Interface edits in a nanobody designed against an Enterococcus LytTR-type protein

The target was an HTH LytTR-type domain-containing protein from Enterococcus, possibly a single domain of it: MRIKLFQEDALEEDRTEIYYREMTEQIEKVRQLLEDSVPQLFGLEDGEQVLLSLEEIFYIDTVDKKTFAYLRKQVYQIQGSLTFLESALSKHGFCRISKANIVNIQQIERVKSEANMRLKVVLNNQEELVISRYYRKIFQNYLKKVRGILHD

The starting binder was a nanobody (VHH) of 118 residues: QVQLQESGGGLVQAGGSLRLSCTTSGFTSSISLMSWFRQAPGEEREFVGRIALGYGITRYADSVKGRFTISRDNAKNTFYLQMNSLKTEDTAVYYCAAIDRRTDDAYWGQGTQVTVSS

Here is the predicted structure of the unmutated complex.
């Protein structure tokens, strides 16, 4: 497979065009990777599934082996472990910050240092989460990759 | 119309307990979250805890976890903040708050002063 990259400063968004002679398993895998970049999360409401907007989620936690997504106005039970969701949502601004929490970095208003090598995260709804000592470096590296280092 | 009123604040010695009340009126099925906040003089408002009404799930700030408990009495339209093992650092004005998910309106009480003396 030949790959050429072009920088176009006038683009409103990045785009991908794939030219092929025959559909192969390799081309199909590339297409699926590009199309599956936005996972779908469903919450439960009155026995029905509701598609959740990822950008509206502040954080995800686990309570009594059940997983919950916390939005500004509502809490939804969702499917999946924190381990699964950490991987599935990592490309969409979600970062695991403790054994019990995944945070949406787009909902972080500010971060404060705390004792014992911990960080306190203040969200746009003024709720606070603690980044445990073990997850501190992971979180800081995640932010560098998403916000600043990618400029390079 | 959703209205919130805090009460039960006062002066208490360190190690003591208080129970705050948040009396509500006009609560509808569109209110699914109820939160407690506090603000000390010269400081920013700080999250204390939240209850998810449909699930009964509570969450607390680390500074109060294990000492504070949120509960609900539907018959009296009242939410409680039970504060045990109080510290001087808990001195603040305490507020209850809710958001109506249909209108996106936020509702705050007027606050109740809690003072913990050493």
């Amino acid at each position: 497979m030949r790959i050429k990259l072009f920088q176009e400063d006038a683009l409103e968004e990045d785009r991908t065009e794939i030219y092929y002679r025959e559909m192969t398993e390799q081309i199909e895998k590339v297409r699926q990777l590009l199309e599956d970049s936005v996972p779908q999360l469903f919450g439960l409401e009155d026995g029905e599934q509701v598609l959740l907007s990822l950008e509206e989620i502040f954080y995800i936690d686990t309570v009594d082996k059940k997983t919950f997504a916390y939005l500004r106005k509502q809490v939804y039970q969702i499917q999946g472990s924190l381990t699964f969701l950490e991987s599935a949502l990592s490309k969409h601004g979600f970062c695991r910050i403790s054994k019990a929490n995944i945070v949406n970095i787009q909902q972080i208003e500010r971060v404060k240092s705390e004792a014992n090598m911990r960080l306190k995260v203040v969200l746009n709804n003024q709720e606070e989460l603690v980044i445990s000592r073990y997850y501190r470096k992971i979180f800081q590296n995640y932010l560098k990759k998403v916000r600043g280092i990618l400029h390079d | 119309q959703v209205q919130l009123q805090e009460s039960g604040g006062g002066l208490v010695q360190a190690g003591g307990s208080l129970r705050l009340s948040c009396t509500t009126s006009g609560f509808t099925s569109s209110i699914s979250l109820m939160s407690w906040f506090r603000q000390a003089p010269g400081e920013e408002r700080e999250f204390v805890g939240r209850i998810a009404l449909g699930y009964g799930i509570t969450r607390y700030a680390d500074s109060v976890k294990g000492r504070f408990t949120i509960s609900r009495d539907n018959a009296k339209n009242t939410f409680y903040l039970q504060m045990n093992s109080l510290k001087t650092e808990d001195t603040a004005v305490y507020y209850c708050a809710a958001i109506d998910r249909r209108t996106d309106d936020a509702y705050w009480g007027q606050g109740t002063q809690v003072t913990v003396s050493s």

Residues are numbered sequentially along each chain, not by an antibody scheme. All structures and binding outcomes described here were predicted by computation, and none was measured.

The site lay mostly on strands of the target. Tyr59, Val63, Phe68, Tyr70 and Val75 offered aromatic and aliphatic surface, a loop presented the basic Arg72 and Lys73, and acidic groups came from Glu45, Asp46, Asp61, Glu127 and Glu128. In the starting model, the binder's CDR2 covered the nonpolar surface and reached target Glu127, while CDR1 and CDR3 met the basic loop and its neighbours. The framework touched the target's Gln126 to Val130 strand, Arg110 and Arg118. Each mutant was made from, and compared with, the best design up to that point, called the working design.

Mutant 1. For G54K, the prediction was better binding. Binder Gly54 in CDR2 had made no stable contact, whereas the lysine hydrogen-bonded to the backbone of target Leu44, as the adjacent binder Tyr55 now did too. In CDR1, Ser32 lost its hydrogen bond to target Gln74, and Leu33 loosened from target Lys73 and Val75. The new bonds apparently outweighed these losses, perhaps helped by a positive charge near target Glu45 and Asp46. The edit was carried forward.

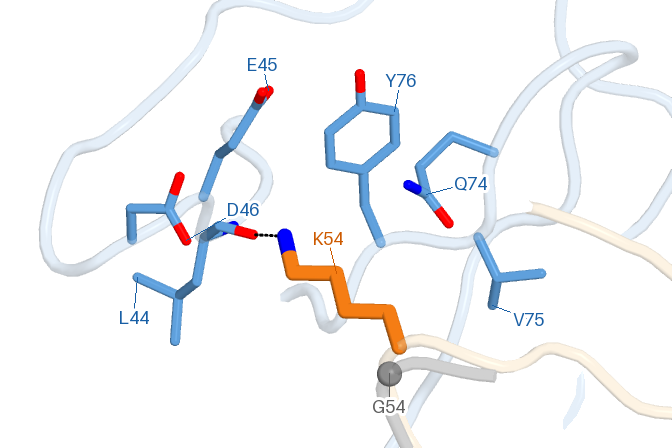
G54K beside target Leu44, Glu45 and Asp46, with the old side chain in gray, the new one in orange and target residues in blue. These views use one predicted model apiece and draw its polar contacts as dashes; the discussion ignores those that don't recur across predictions.

Mutant 2. The Y55K variant showed poorer predicted binding. Binder Tyr55 had rested against target Phe68, Val75 and Gln77 and hydrogen-bonded to the backbones of Leu44 and Gln77. The lysine lay against target Phe68 and Tyr76 and made neither bond. A flexible, charged chain probably suited this surface less than an aromatic ring, even though binder Lys54 gained a salt bridge to target Asp46. Tyr55 was retained.

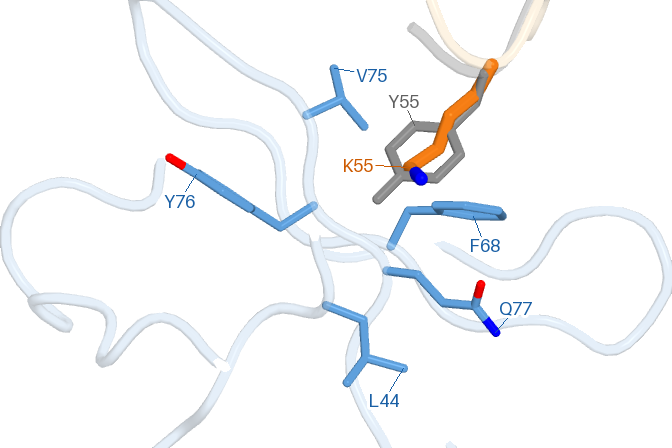
Y55K with target Leu44, Phe68, Val75, Tyr76 and Gln77.

Mutant 3. With L33I, recognition of the target was predicted to continue essentially unaltered. Binder Leu33 only grazed the target stretch from Leu71 to Val75, and isoleucine did much the same, so the exchange of isomers presumably had little packing to alter. Binder Arg59 gained a hydrogen bond to target Tyr59 without evident benefit. The working design kept leucine.

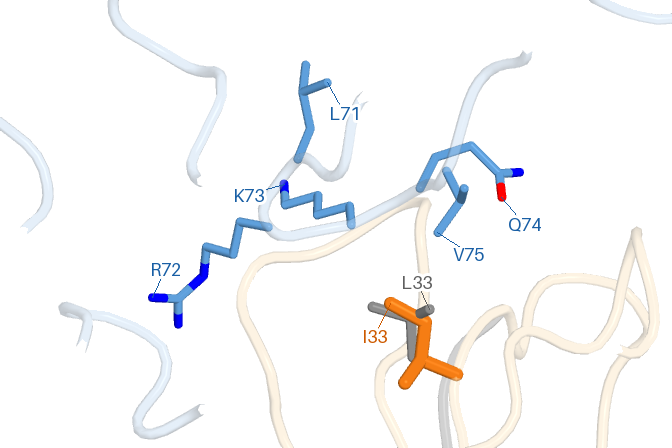
L33I with target residues Leu71 to Val75.

Mutant 4. Given L33E/Y55I, predicted binding dropped sharply. The mutant could not be placed reliably on the target, so its contacts are unknown. Isoleucine lacks the ring and hydroxyl of binder Tyr55, and glutamate put a charge where Leu33 had skirted target Leu71 and Val75. Either change could have been responsible, and neither was kept.

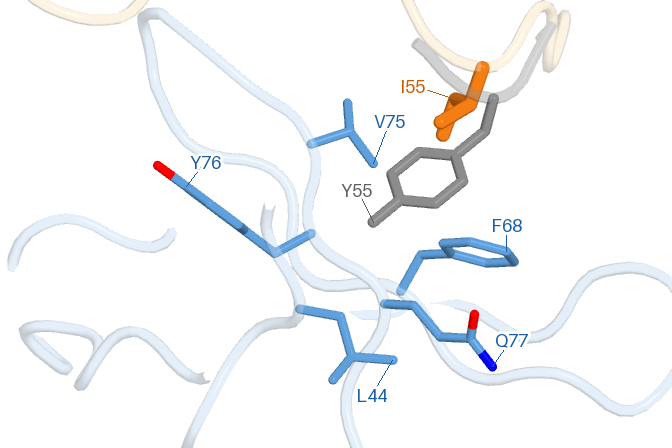
Y55I, superimposed on the earlier design's pose, with target Leu44, Phe68, Val75 and Gln77.

Mutant 5. For L33V/D104R, the prediction was much worse binding, and no dependable model of the complex emerged. Binder Asp104 in CDR3 had formed a salt bridge with target Lys73, so arginine plausibly turned attraction into repulsion. Valine also shortened the lightly engaged side chain at binder position 33, and the two effects could not be separated. Both edits were discarded.

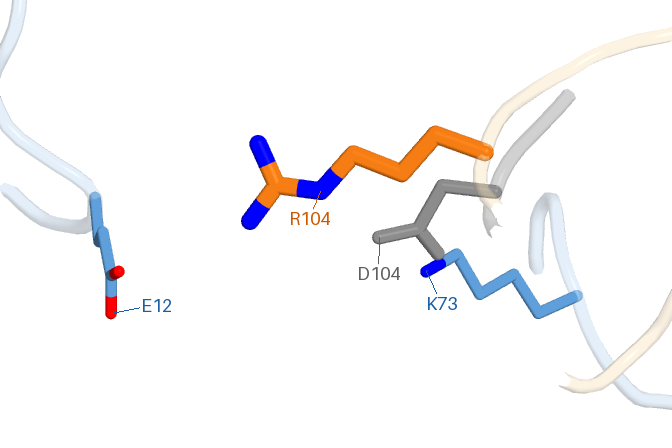
D104R with target Glu12 and Lys73.

Mutant 6. The R50L/D104T variant showed poorer predicted binding. Binder Arg50 in CDR2 had hydrogen-bonded to target Tyr59, lain against Tyr70 and paired with Glu127, whereas leucine scarcely reached them. Binder Thr104 still touched target Lys73 but could not form a salt bridge. Binder Arg59 left target Leu129 and gained contacts with Tyr59 and Tyr70. Each edit removed a charge pair, so both may have contributed, and the working design stood.

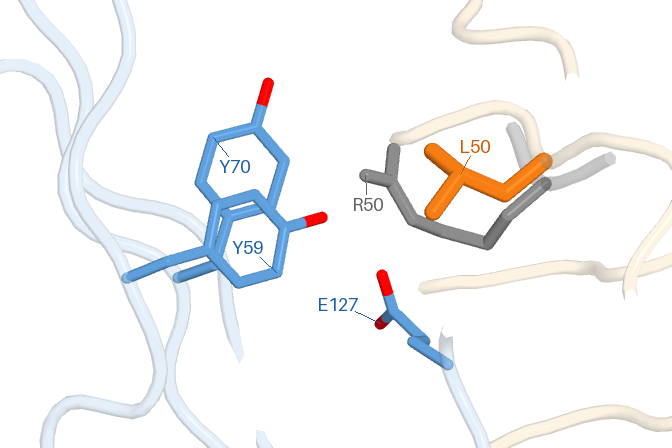
R50L with target Tyr59, Tyr70 and Glu127.

Mutant 7. With S32T/D104E, recognition was predicted to improve. Binder Thr32 preserved serine's hydrogen bond to the backbone of target Lys73 and added packing against Gln74, plausibly through its extra methyl group. Binder Glu104 kept the salt bridge to target Lys73 but no longer packed against it, while binder Ile99 now did. Both edits conserved the existing polar chemistry, and although neither could be credited alone, both entered the working design.

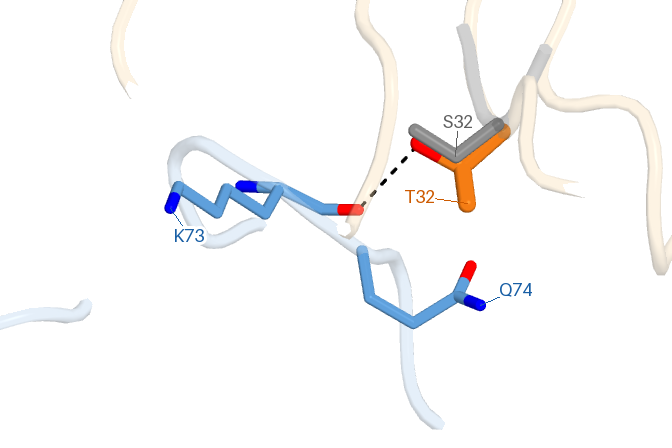
S32T with target Lys73 and Gln74.

Mutant 8. Given I57L/E104N, predicted binding fell steeply, and the binder shifted on the target. Leucine at CDR2 position 57 contacted target Val63 and Phe68, as isoleucine had. The neutral Asn104 touched target Lys73 without a salt bridge. Binder Thr103 also lost its backbone hydrogen bond to that lysine, and framework Phe47 lost its packing against target Glu128. Removing the charge may have loosened CDR3, though the altered shape at position 57 could also have moved the binder. Neither edit was adopted.

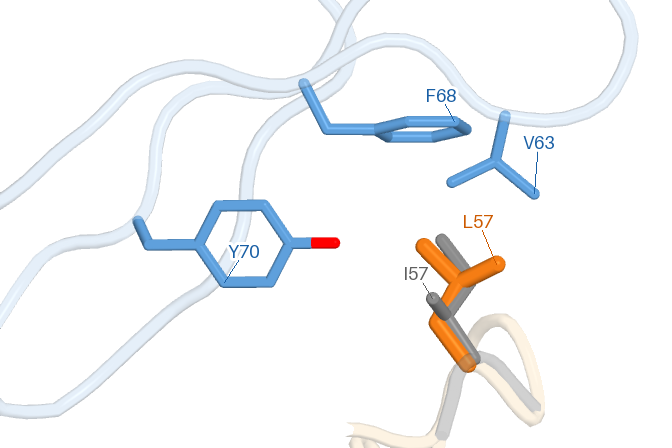
I57L with target Val63, Phe68 and Tyr70.

Mutant 9. For R59Q, the prediction was much worse binding. Binder Arg59 in CDR2 had leaned on target Tyr59 and hydrogen-bonded to the backbone of Glu128; with glutamine, the binder's placement became uncertain. As a lone edit, this tied the loss to position 59. Glutamine can donate hydrogen bonds, but it probably lacked the reach or positive charge suited to this acidic part of the site. Arginine was retained.

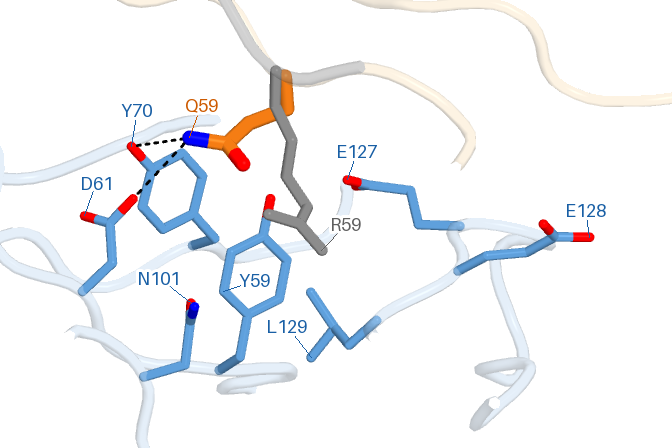
R59Q with target Tyr59, Asp61, Asn101, Glu127 and Glu128.

Mutant 10. The I99V/E104D variant showed roughly unchanged predicted binding. In CDR3, Ile99 had packed against target Lys73, while the smaller valine only brushed Arg72 and Lys73. Aspartate maintained glutamate's salt bridge to target Lys73. Unless the edits offset each other, this suggested that charge mattered more than length at binder position 104. The working design was left as it was.

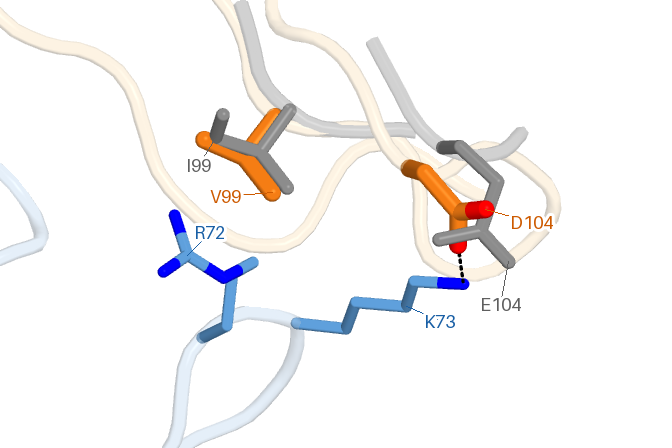
I99V/E104D with target Arg72 and Lys73.

Mutant 11. With I57L/R59Y, recognition was predicted to deteriorate. Binder Leu57 added target Tyr70 to the existing Val63 and Phe68 contacts. The new tyrosine kept the bond to the backbone of target Glu128, but lay against target Glu127 instead of Tyr59. In the framework, Phe37 parted from target Gln126 and Glu44 from target Arg110, while Asp62 paired with target Lys120 but approached the like-charged Glu128. The lost positive charge and disturbed framework may have outweighed the gains, and the pair was set aside.

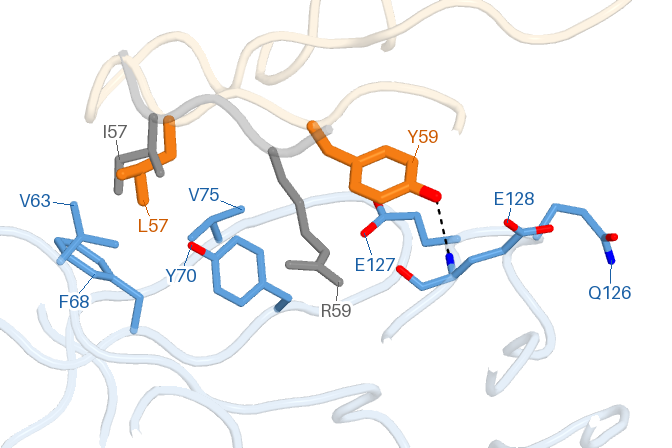
I57L/R59Y with target Val63, Phe68, Tyr70, Glu127 and Glu128.

Mutant 12. Given L33W/T103E, predicted binding dropped greatly. Tryptophan reached target Tyr70 and Gln74, where leucine had made only glancing contacts nearby. However, binder Thr32, Ala52 and Tyr55 lost their respective contacts with target Gln74, Val75 and Leu44, suggesting that the large ring crowded the interface. Binder Glu103 preserved the backbone hydrogen bond to target Lys73, although a cost from its charge could not be excluded. Neither edit was kept.

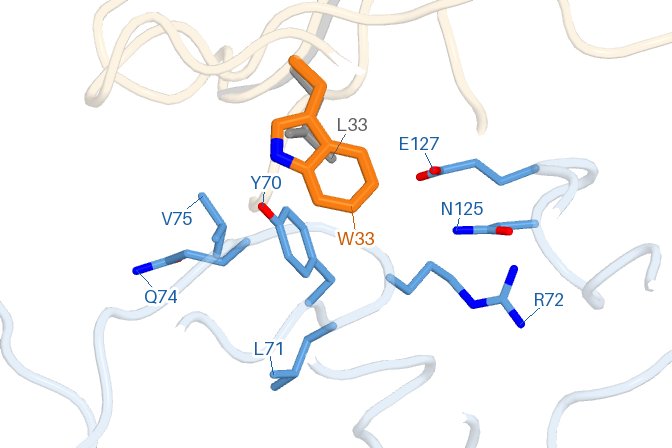
L33W with target Tyr70, Leu71, Gln74 and Val75.

Mutant 13. For A52V/T58I, the prediction was much better binding. Binder Val52 sat against target Val75, as alanine had, and neither threonine nor isoleucine at position 58 made a lasting target contact. Binder Thr32 lost its packing with target Gln74, and binder Tyr55 its contacts with target Leu44 and Val75. These changes did not explain the gain. Valine may have filled the nonpolar surface more snugly, or either edit may have adjusted the shape of CDR2. Both were carried forward.

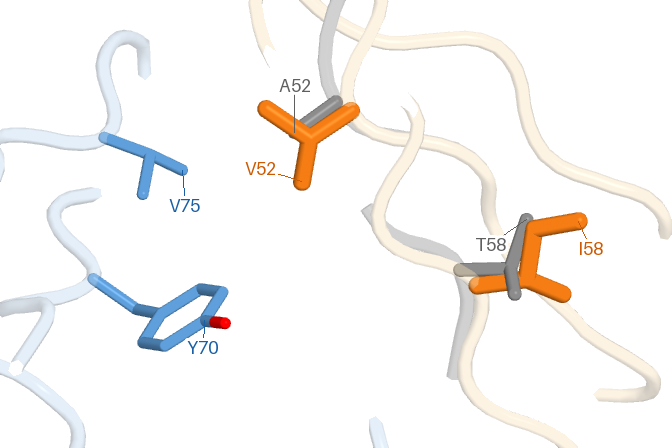
A52V/T58I with target Tyr70 and Val75.

Mutant 14. The R50H/T103W variant showed poorer predicted binding. Histidine stayed against target Tyr70, but lost arginine's bond to target Tyr59 and replaced the Glu127 salt bridge with a hydrogen bond. Binder Arg59 paired with Glu127 instead, giving up its packing against target Tyr59 and its bonds to target Asp61 and Asn101. Binder Trp103 kept the backbone bond to target Lys73. One arginine seemingly could not serve both acidic residues, though the tryptophan's effect was not isolated. The working design was unchanged.

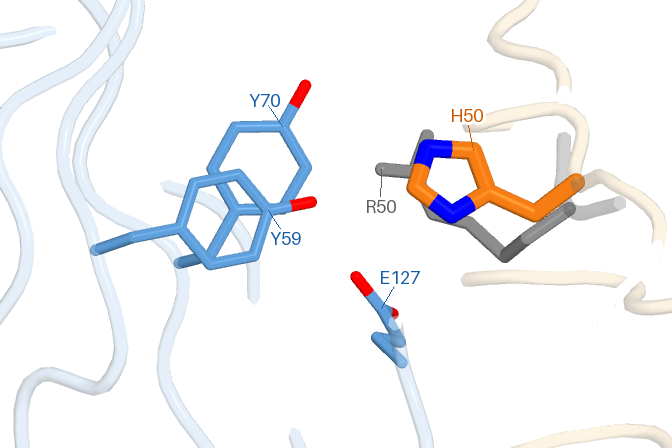
R50H with target Tyr59, Tyr70 and Glu127.

Mutant 15. With R50Y/R101Q, recognition was predicted to deteriorate severely. Tyrosine touched and hydrogen-bonded to target Glu127, but lacked arginine's salt bridge and its contacts with target Tyr59 and Tyr70. CDR1 gained some packing, while framework Phe37 and Glu44 lost target Gln126 and Arg110. Binder position 101 made only marginal contact as either residue, which made position 50 the likelier cause, although both edits removed a positive charge. Both were rejected.

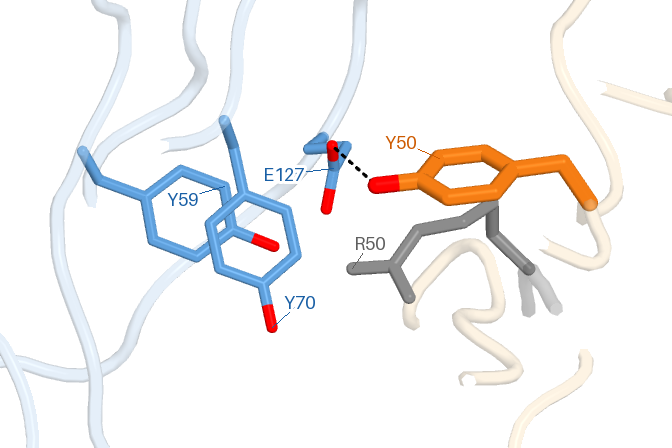
R50Y with target Tyr59, Tyr70 and Glu127.

Mutant 16. Given I57V, predicted binding dropped. Valine still contacted target Val63 and Phe68, and binder Tyr55 gained packing against target Gln77, so no lost contact accounted for the result. With one carbon fewer, valine may have filled this hydrophobic patch less completely. Isoleucine was retained.

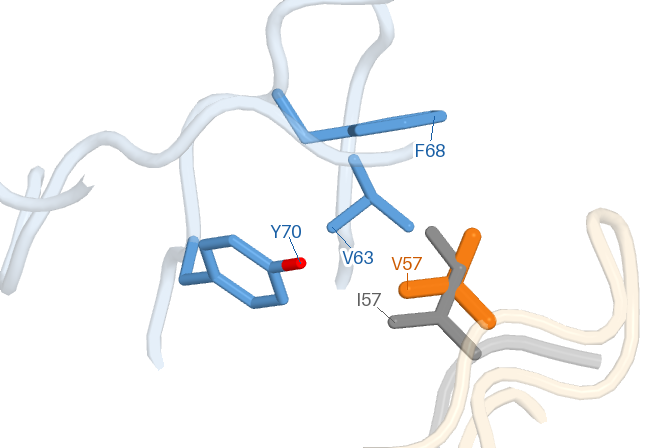
I57V with target Val63, Phe68 and Tyr70.

The best design overall was mutant 13, which carried S32T/A52V/G54K/T58I/D104E. It had a confidently modelled interface and was predicted to bind far better than the starting nanobody. Its sequence was: QVQLQESGGGLVQAGGSLRLSCTTSGFTSSITLMSWFRQAPGEEREFVGRIVLKYGIIRYADSVKGRFTISRDNAKNTFYLQMNSLKTEDTAVYYCAAIDRRTEDAYWGQGTQVTVSS

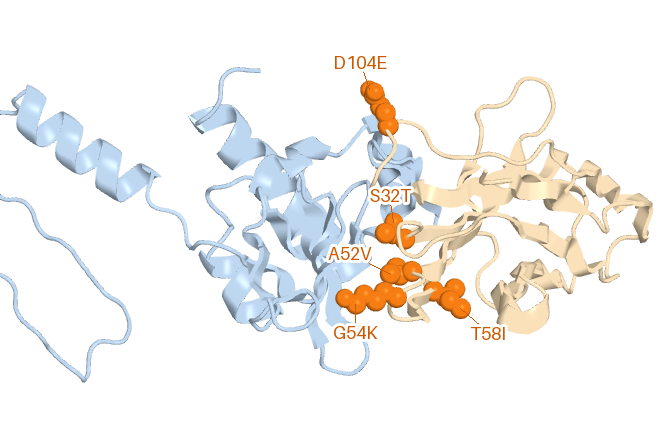
The final complex, with the target in pale blue, the binder in pale orange and side chains that differ from the start as orange spheres.

Taken together, the predictions favored an interface carried by CDR2. They preferred arginine at binder positions 50 and 59, which in the final model paired with target Glu127 and Asp61, respectively, and both engaged target Tyr59. Over target Val63, Phe68 and Val75 they preferred an aromatic Tyr55 and the branched, nonpolar Ile57 and Val52, the last tested only together with Ile58. Binder Lys54 supplied a positive charge that ultimately paired with target Asp46.

Around target Lys73, the predictions favored an acidic side chain at binder position 104 and a small hydrogen-bonding one, threonine, at position 32. They also favored preserving the framework contacts of Phe37 and Glu44. They disfavored replacing either CDR2 arginine or Tyr55, and shortening Ile57. On the evidence of paired edits only, they also disfavored leucine at position 57, a neutral or basic residue at position 104, and a bulky ring at position 33.